The target is the IrrE N-terminal-like domain-containing protein of Fructilactobacillus florum, or possibly one domain of it. Its site is a largely hydrophobic helical surface bordered by polar residues and loops.

Target sequence: MNCKNQQQLPFIIAHEISHILNCDQSDAKLCFSTLLNTKYEFKANCGAIELLVPYYLNSLDNYEQANLDDFMKMFAIPVDMQDICKCKIINYVQK

The starting design, an 82-residue minibinder: NALRELLKNLIKFAISLAKGDISKVEEAFKKIADDADNVSSEDIEAFMSIIDSIMKKSGGISENMYNAFKKIKELLEEKLKQ

A model of the two together, with the target as the first chain:
């Protein structure tokens, strides 16, 4: 692993945390269901982004300074998750 | 709940490690240790399972970061013995 993966580490951790938070204790074994694996990975990515948004936004002087590219670069979030990142930032700000 | 607070502090730990902010790494570690005193053994085991998953999936992270997560695991193992 190199320096790129150090920057992405918080996202990787938030992804694993989201798997645990999304699984009921009684359903933990069912989360390994083969055909649903892609769905669980997508939900884990959504949860990871949701967990990271406050850490980015609370580092700003005000939420008007929020920049989607800056958020994604901060945690090296893959570009294909841009729409998820945008939605989670907007939802947090509109609270 | 207490498990959720431990998880939030783990995220802070990881962010601080990625930035190289040692004082915030130490702060997050202390908060994890303090919060661990307030959770059940079942919650500690769940949290350790997350640490194990991180260390397994992140096997290519820097040795320094790997060792940092290993220290969290050792702290939690001590808490379980109490």
């Amino acid at each position: 692993m190199n320096c790129k993966n150090q920057q992405q580490l918080p996202f990787i951790i938030a992804h694993e945390i989201s798997h645990i938070l999304n699984c009921d204790q009684s359903d933990a074994k069912l989360c390994f269901s083969t055909l649903l694996n892609t769905k669980y990975e997508f939900k884990a990515n959504c949860g990871a982004i949701e967990l990271l948004v406050p850490y980015y936004l609370n580092s700003l002087d005000n939420y008007e300074q929020a920049n989607l590219d800056d958020f994604m670069k901060m945690f090296a979030i893959p570009v294909d998750m841009q729409d998820i990142c945008k939605c989670k930032i907007i939802n947090y700000v509109q609270k | 709940n207490a498990l959720r607070e431990l998880l939030k502090n783990l995220i802070k730990f990881a962010i601080s490690l990625a930035k190289g902010d040692i004082s915030k790494v130490e702060e997050a570690f202390k908060k994890i240790a303090d919060d661990a005193d307030n959770v059940s053994s079942e919650d500690i085991e769940a949290f350790m399972s997350i640490i194990d998953s991180i260390m397994k999936k992140s096997g290519g992270i820097s040795e320094n970061m790997y060792n940092a997560f290993k220290k969290i695991k050792e702290l939690l193992e001590e808490k379980l013995k109490q």

Every structure and binding outcome here is a computational prediction, not a measurement. Each mutant is made from the running best and compared with it.

## Position 15

What does I15R do to the starting design? The mutant is far inferior by the score. Binder Ile15, in helix 1, lies against target Pro10, Tyr55 and Phe75, whereas the arginine version has no reliable pose. This hydrophobic patch probably accommodates a long, charged side chain poorly.

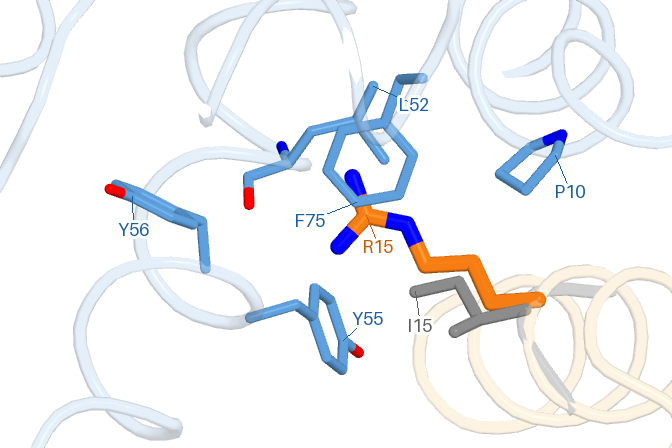
I15R overlaid on the earlier pose, with the old side chain gray, the new one orange, and target residues including Pro10, Tyr55 and Phe75 blue. These views use one predicted model apiece and draw its polar contacts as dashes; the text follows the consensus of the predictions, so the two can differ.

## Position 42

How does the charge reversal E42K fare? By the score, it is about level with the start. Neither glutamate nor lysine at this helix 3 position keeps contact with the target, which may explain the indifference.

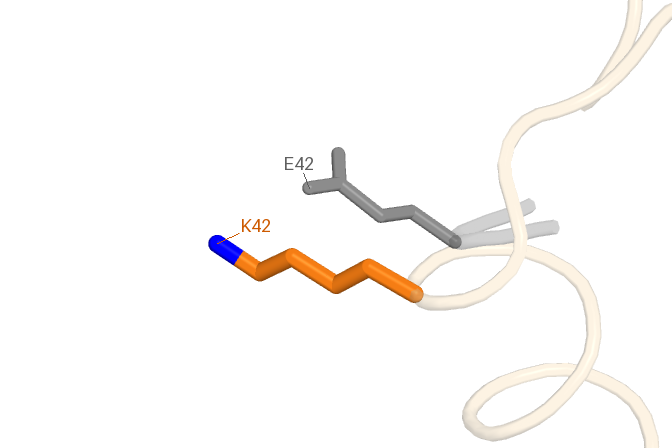
E42K, with no target residue close enough to draw.

## Position 11

What comes of I11L? The score rates it superior, and it becomes the running best. In helix 1, binder Ile11 touches target Ile17, Leu51 and Tyr55. Leucine gives up Ile17, keeps the others and adds target Pro10, Ala14 and Leu52. Branching farther from the backbone seems to fit this hydrophobic pocket better.

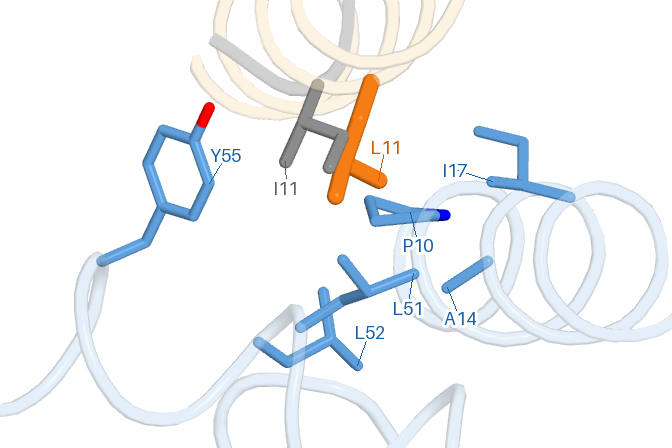
I11L among target Pro10, Ala14, Ile17, Leu51, Leu52 and Tyr55.

## Positions 1 and 69

Where does N1S+F69L stand? It is inferior by the score. The binder's first residue loses a hydrogen bond to target Gln25, and leucine in helix 4 lacks the hold of binder Phe69 on target Leu9 and Ile13. Binder Leu7, Leu11 and Met65 also lose some packing. Either substitution could be responsible.

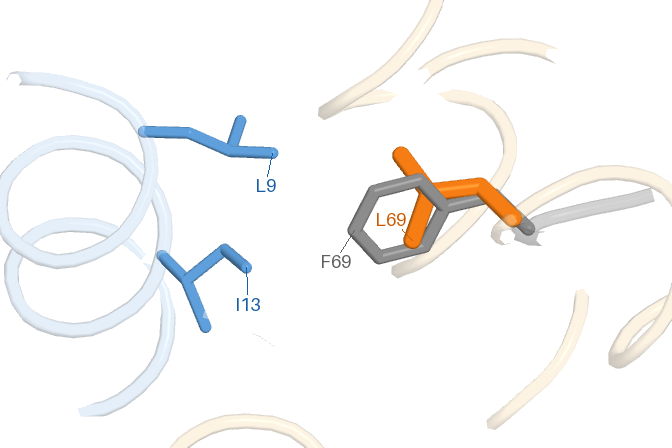
F69L beside target Leu9 and Ile13.

## Positions 14 and 42

What happens with A14W+E42D? This mutant proves far inferior by the score and cannot be placed confidently. Binder Ala14, in helix 1, sits against target Ile13, where tryptophan probably lacks room. Binder position 42 has no steady contact to lose, making it the less likely cause.

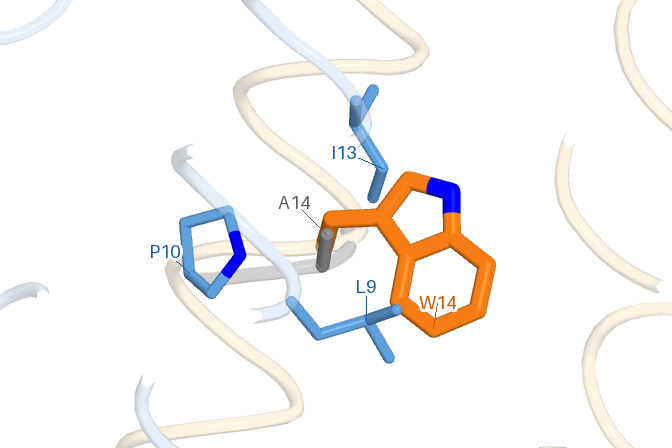
A14W near target Leu9, Pro10 and Ile13.

## Positions 7 and 50

How does L7R+I50M compare? By the score, it is inferior. Binder Leu7, in helix 1, covers target Ile17, Ile20 and Leu21; arginine keeps only Ile17 and forms a salt bridge with target Asp24. In helix 3, binder Met50 retains target Ile17 and Ile20 but drops Glu16. The salt bridge apparently cannot repay the lost packing, though the substitutions' effects are not separated.

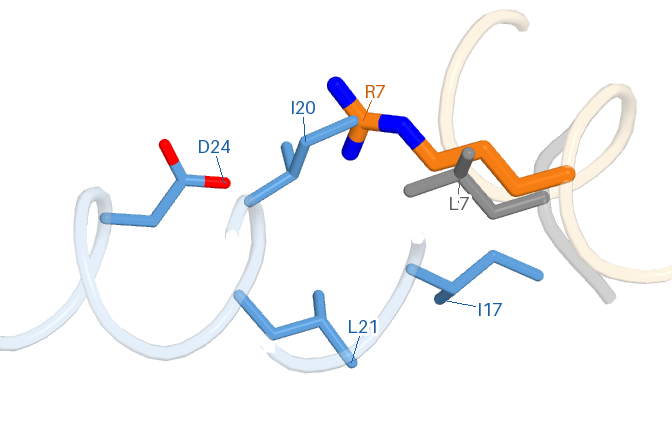
L7R with target Ile17, Ile20, Leu21 and Asp24.

## Position 31

What is the effect of K31L? The score is essentially unchanged, and the substitution is not kept. Neither the charged nor the hydrophobic side chain at this helix 2 position steadily engages the target.

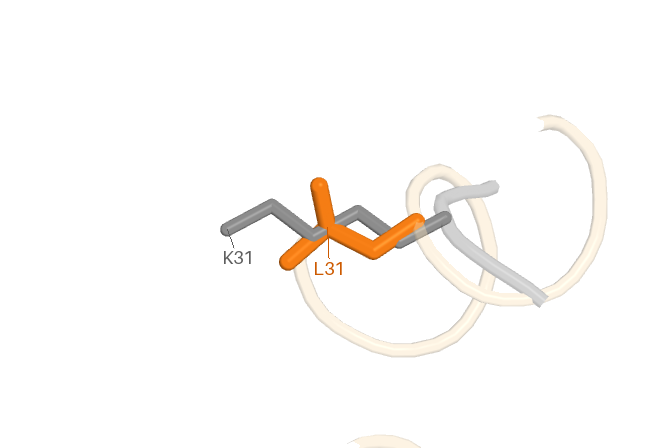
K31L, with no target residue within drawing range.

## Positions 50 and 58

How does I50F+S58N turn out? It roughly ties by the score, so the running best stands. Binder Phe50 keeps isoleucine's contacts with target Glu16, Ile17 and Ile20 and adds Phe32, while binder Asn58 loses serine's faint touch on target Leu9. Helix 1 gains some packing and loses some, so the changes may offset one another.

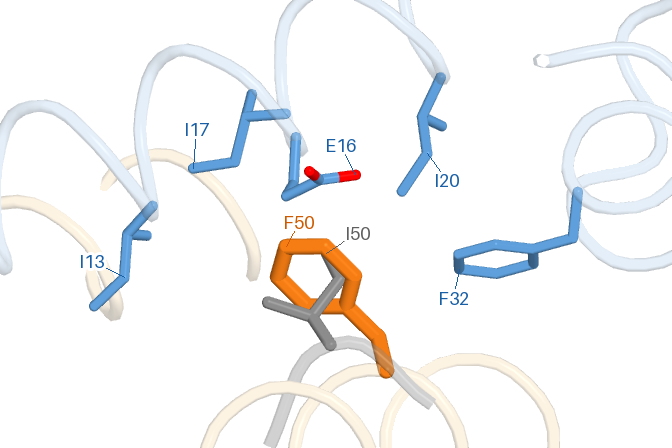
I50F with target Ile13, Glu16, Ile17, Ile20 and Phe32.

## Positions 12 and 42

What follows from K12T+E42D? The score hardly moves, and neither substitution is retained. Binder Lys12, in helix 1, only grazes target Tyr55, whereas threonine packs against it and forms a hydrogen bond. Binder Asp42 makes no lasting contact, and binder Ala14 loses target Ile13. An added hydrogen bond need not improve a design.

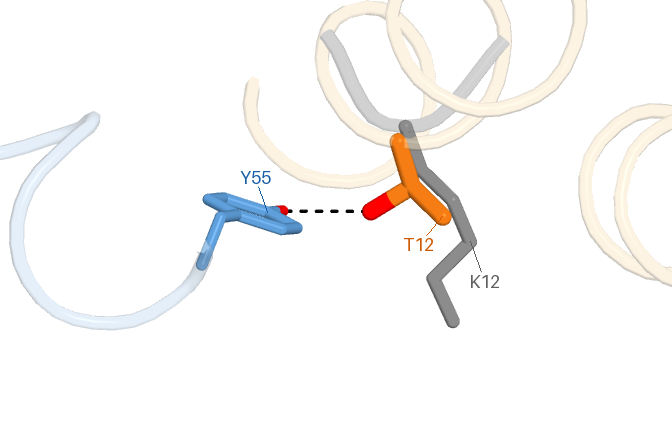
K12T beside target Tyr55.

## Position 61

How does I61L fare? It is comparable by the score and is not carried forward. This binder loop residue trades a marginal contact with target Gln6 for hydrophobic packing against target Leu9, without evident benefit.

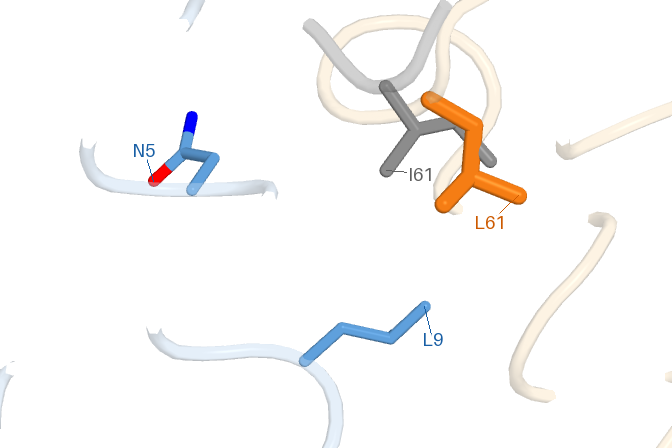
I61L near target Asn5 and Leu9.

## Position 7

What does L7V do? The score judges it inferior, and no dependable pose emerges. Valine is hydrophobic but shorter than leucine, so it may fail to span target Ile17, Ile20 and Leu21. It is also less favorable in a helix.

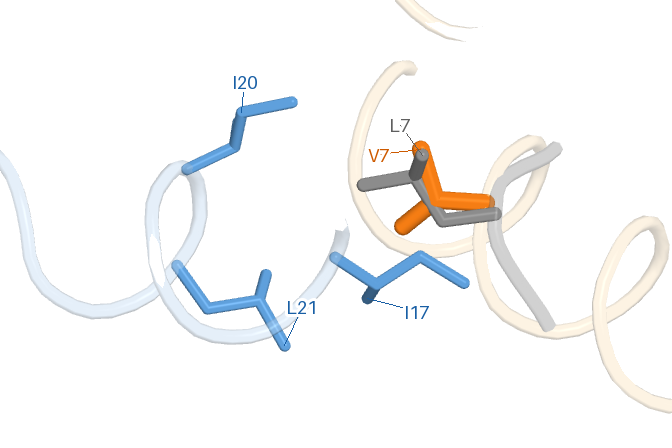
L7V with target Ile17, Ile20 and Leu21.

## Positions 4 and 15

Where does R4N+I15Y land? It is far inferior by the score, and its placement is uncertain. In the running best's helix 1, Arg4 rests on target Leu21, and Ile15 on target Pro10, Tyr55 and Phe75. Taken with I15R, this suggests that larger, more polar residues fit position 15 poorly, although R4N may contribute.

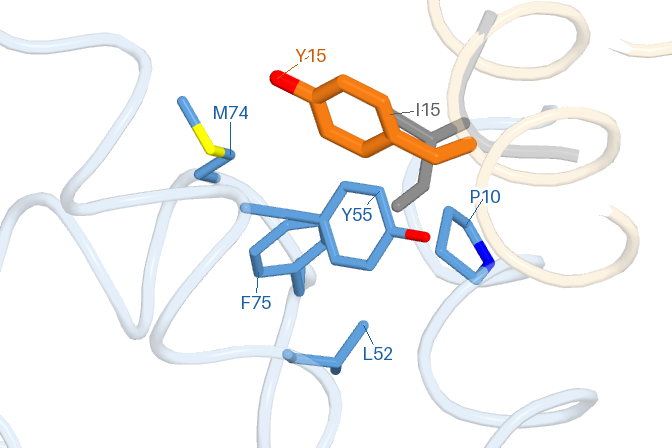
I15Y among target Pro10, Leu52, Tyr55, Met74 and Phe75.

## Position 50

What results from I50A? By the score, the mutant is inferior. Binder Ile50 reaches target Glu16, Ile17 and Ile20, but alanine reaches only Ile20. Binder Ser53 and Ile54 pick up contacts with target Glu16, apparently too little to replace the missing hydrophobic bulk.

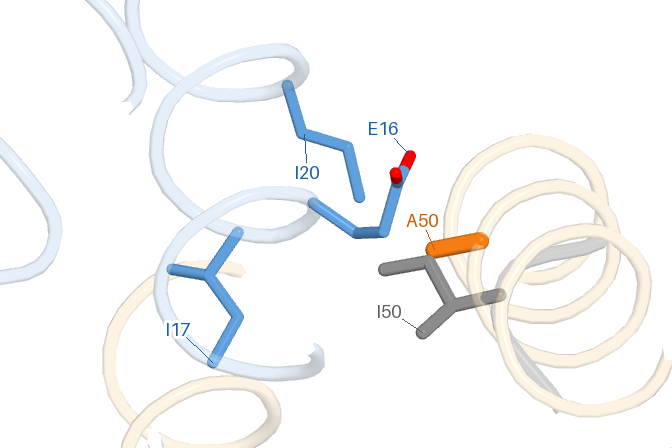
I50A facing target Glu16, Ile17 and Ile20.

## Positions 18 and 46

How does A18V+A46R compare? It is far superior by the score, and both substitutions join I11L in the running best. In helix 1, binder Val18 keeps alanine's contact with target Pro10 and extends to Gln6. In helix 3, binder Ala46 merely brushes target Ile20 and Phe32, whereas the long, positive arginine forms a salt bridge with target Asp24. Binder Ala14 and Met65 lose some packing. The gain could come from either substitution or both.

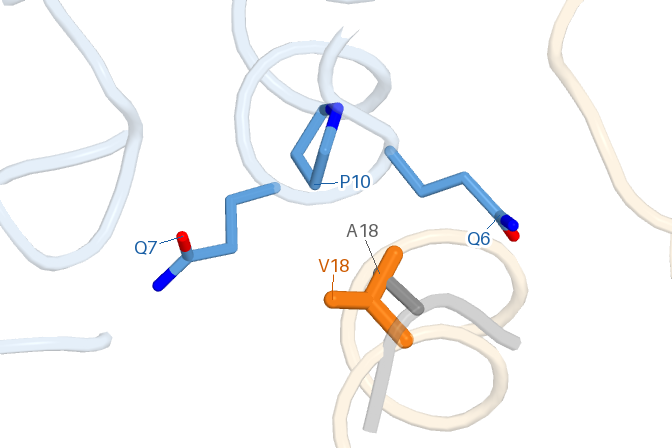
A18V beside target Gln6, Gln7 and Pro10.

## Positions 3 and 11

What comes of L3I+L11W? The score marks it far inferior, with no trustworthy pose. Binder Leu3 scarcely meets target Ile20 and Asp24, while binder Leu11 nestles among target Pro10, Ala14, Leu51, Leu52 and Tyr55. Tryptophan overfilling that pocket is the likelier explanation.

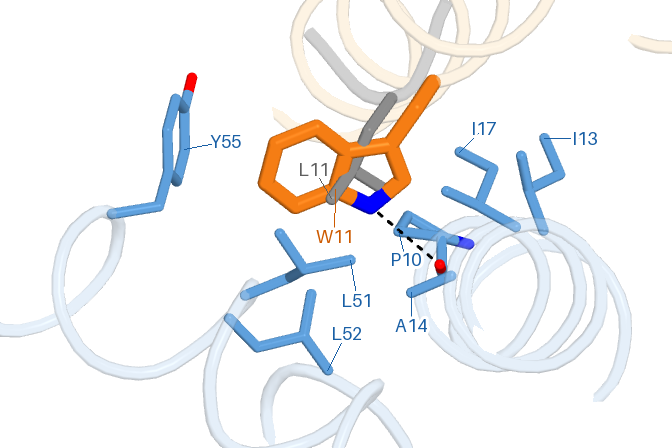
L11W amid target residues including Pro10, Ala14, Leu51, Leu52 and Tyr55.

## Position 50 in a new background

What does I50A do with A18V+A46R in place? Again it is inferior by the score. Alanine loses target Ile17 and only skims Glu16 and Ile20. New contacts elsewhere, including a backbone hydrogen bond between binder Lys57 and target Cys3, seem unable to compensate.

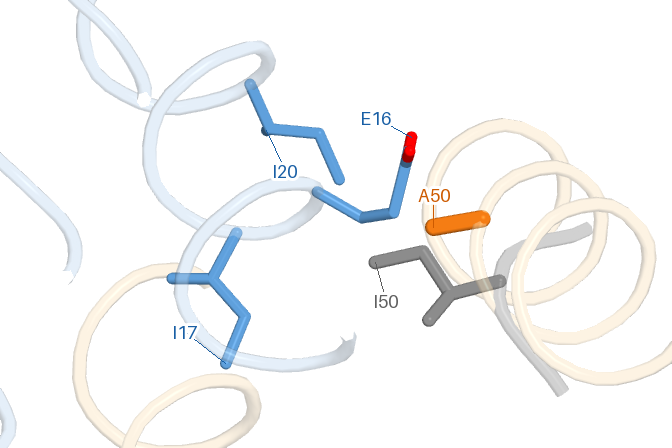
I50A with target Glu16, Ile17 and Ile20.

## Positions 14 and 58

How does A14G+S58M turn out? Superior by the score, it becomes the running best. Binder Gly14, like the alanine it replaces, hardly touches target Pro10 and Ile13. In helix 3, binder Met58 reaches target Leu9, where serine has no steady contact. Elsewhere, binder Leu11 gains target Ile13 and binder Val18 gains target Leu9, while binder Ile15 loses target Phe75. Methionine's hydrophobic reach plausibly helps, but glycine may also let helix 1 settle differently.

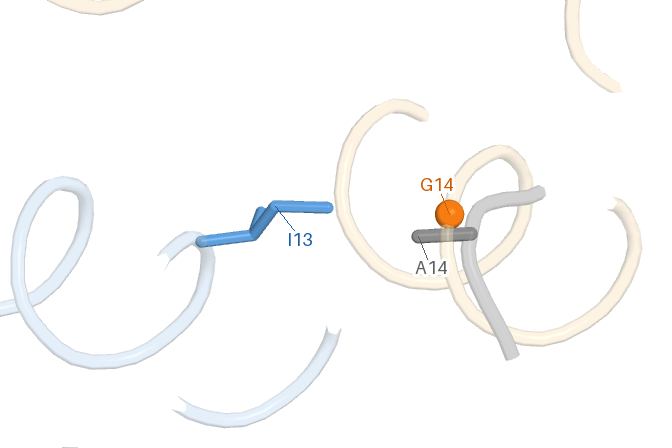
A14G beside target Ile13.

## Another residue at position 11

What happens with L11Y? By the score, it is far inferior. Binder Tyr11 hydrogen-bonds to the backbone of target Leu51 and packs against Ala14, Ile17, Leu51 and Leu52, but abandons leucine's contacts with target Pro10, Ile13 and Tyr55. Binder Leu10, Val18 and Phe69 also lose packing, suggesting that the ring disturbs the wider fit.

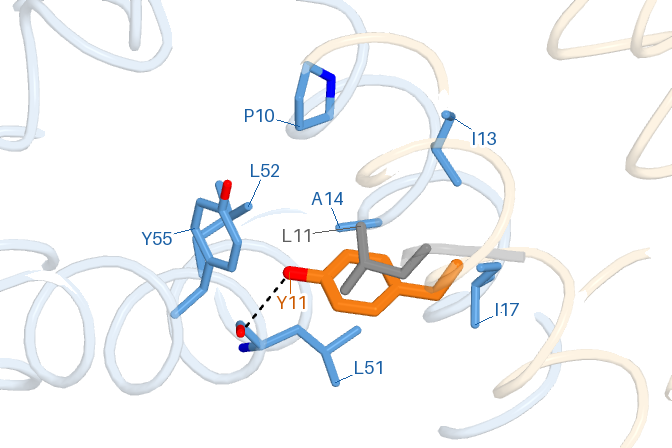
L11Y among target residues including Ala14, Ile17, Leu51 and Leu52.

## Position 65

Where does M65A stand? It is about even by the score and is not adopted. Binder Met65, in helix 4, lies against target Gln6, while alanine just grazes target Leu9. Binder Ile61 loses its backbone hydrogen bond to target Gln6, and binder Phe69 loses target Leu9. The contacts do not explain why these losses are tolerated.

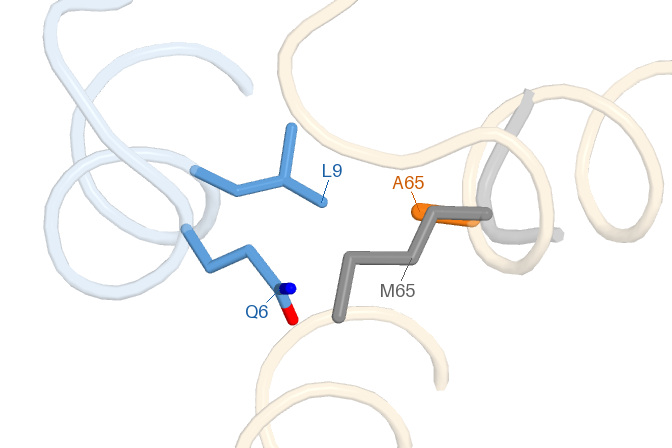
M65A near target Gln6 and Leu9.

## The overall best

The best design carries I11L+A14G+A18V+A46R+S58M. It is far superior to the start by the score, and its interface is predicted with confidence.

Its sequence: NALRELLKNLLKFGISLVKGDISKVEEAFKKIADDADNVSSEDIERFMSIIDSIMKKMGGISENMYNAFKKIKELLEEKLKQ

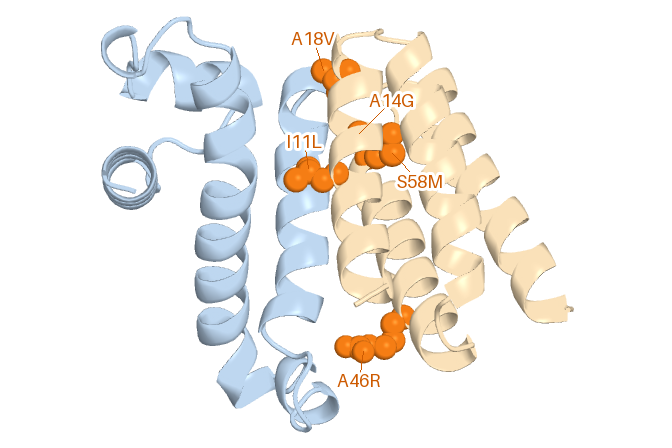
The final complex, with the target pale blue, the binder pale orange and side chains that differ from the start as orange spheres.

## What this target wants

The predictions favor closely fitted aliphatic side chains along binder helix 1. Leucine at 7 covers target Ile17, Ile20 and Leu21; leucine at 11 fills the pocket of target Pro10, Ile13, Ala14, Leu52 and Tyr55; and isoleucine at 15 meets target Pro10 and Tyr55. Binder position 14 appears best kept small. In helix 3, position 50 needs hydrophobic bulk, with isoleucine retained and phenylalanine apparently tolerated.

Around this core, the models favor binder Val18 near target Gln6 and Pro10, binder Met58 and Phe69 against target Leu9, and binder Arg46, although all were tested only in paired substitutions. Arg46 forms a salt bridge with target Asp24 when introduced, but lies against target Ile20 in the final model. There, binder Ser53 and Lys57 give target Glu16 polar partners.

The predictions disfavor large aromatic residues at binder position 11, arginine at 15, and shortening at 7 or 50. Paired mutants also cast suspicion on arginine at 7, tryptophan at 14, tyrosine at 15 and leucine at 69. For predicted binding, preserving the hydrophobic fit appears to matter more than adding a polar contact at its expense.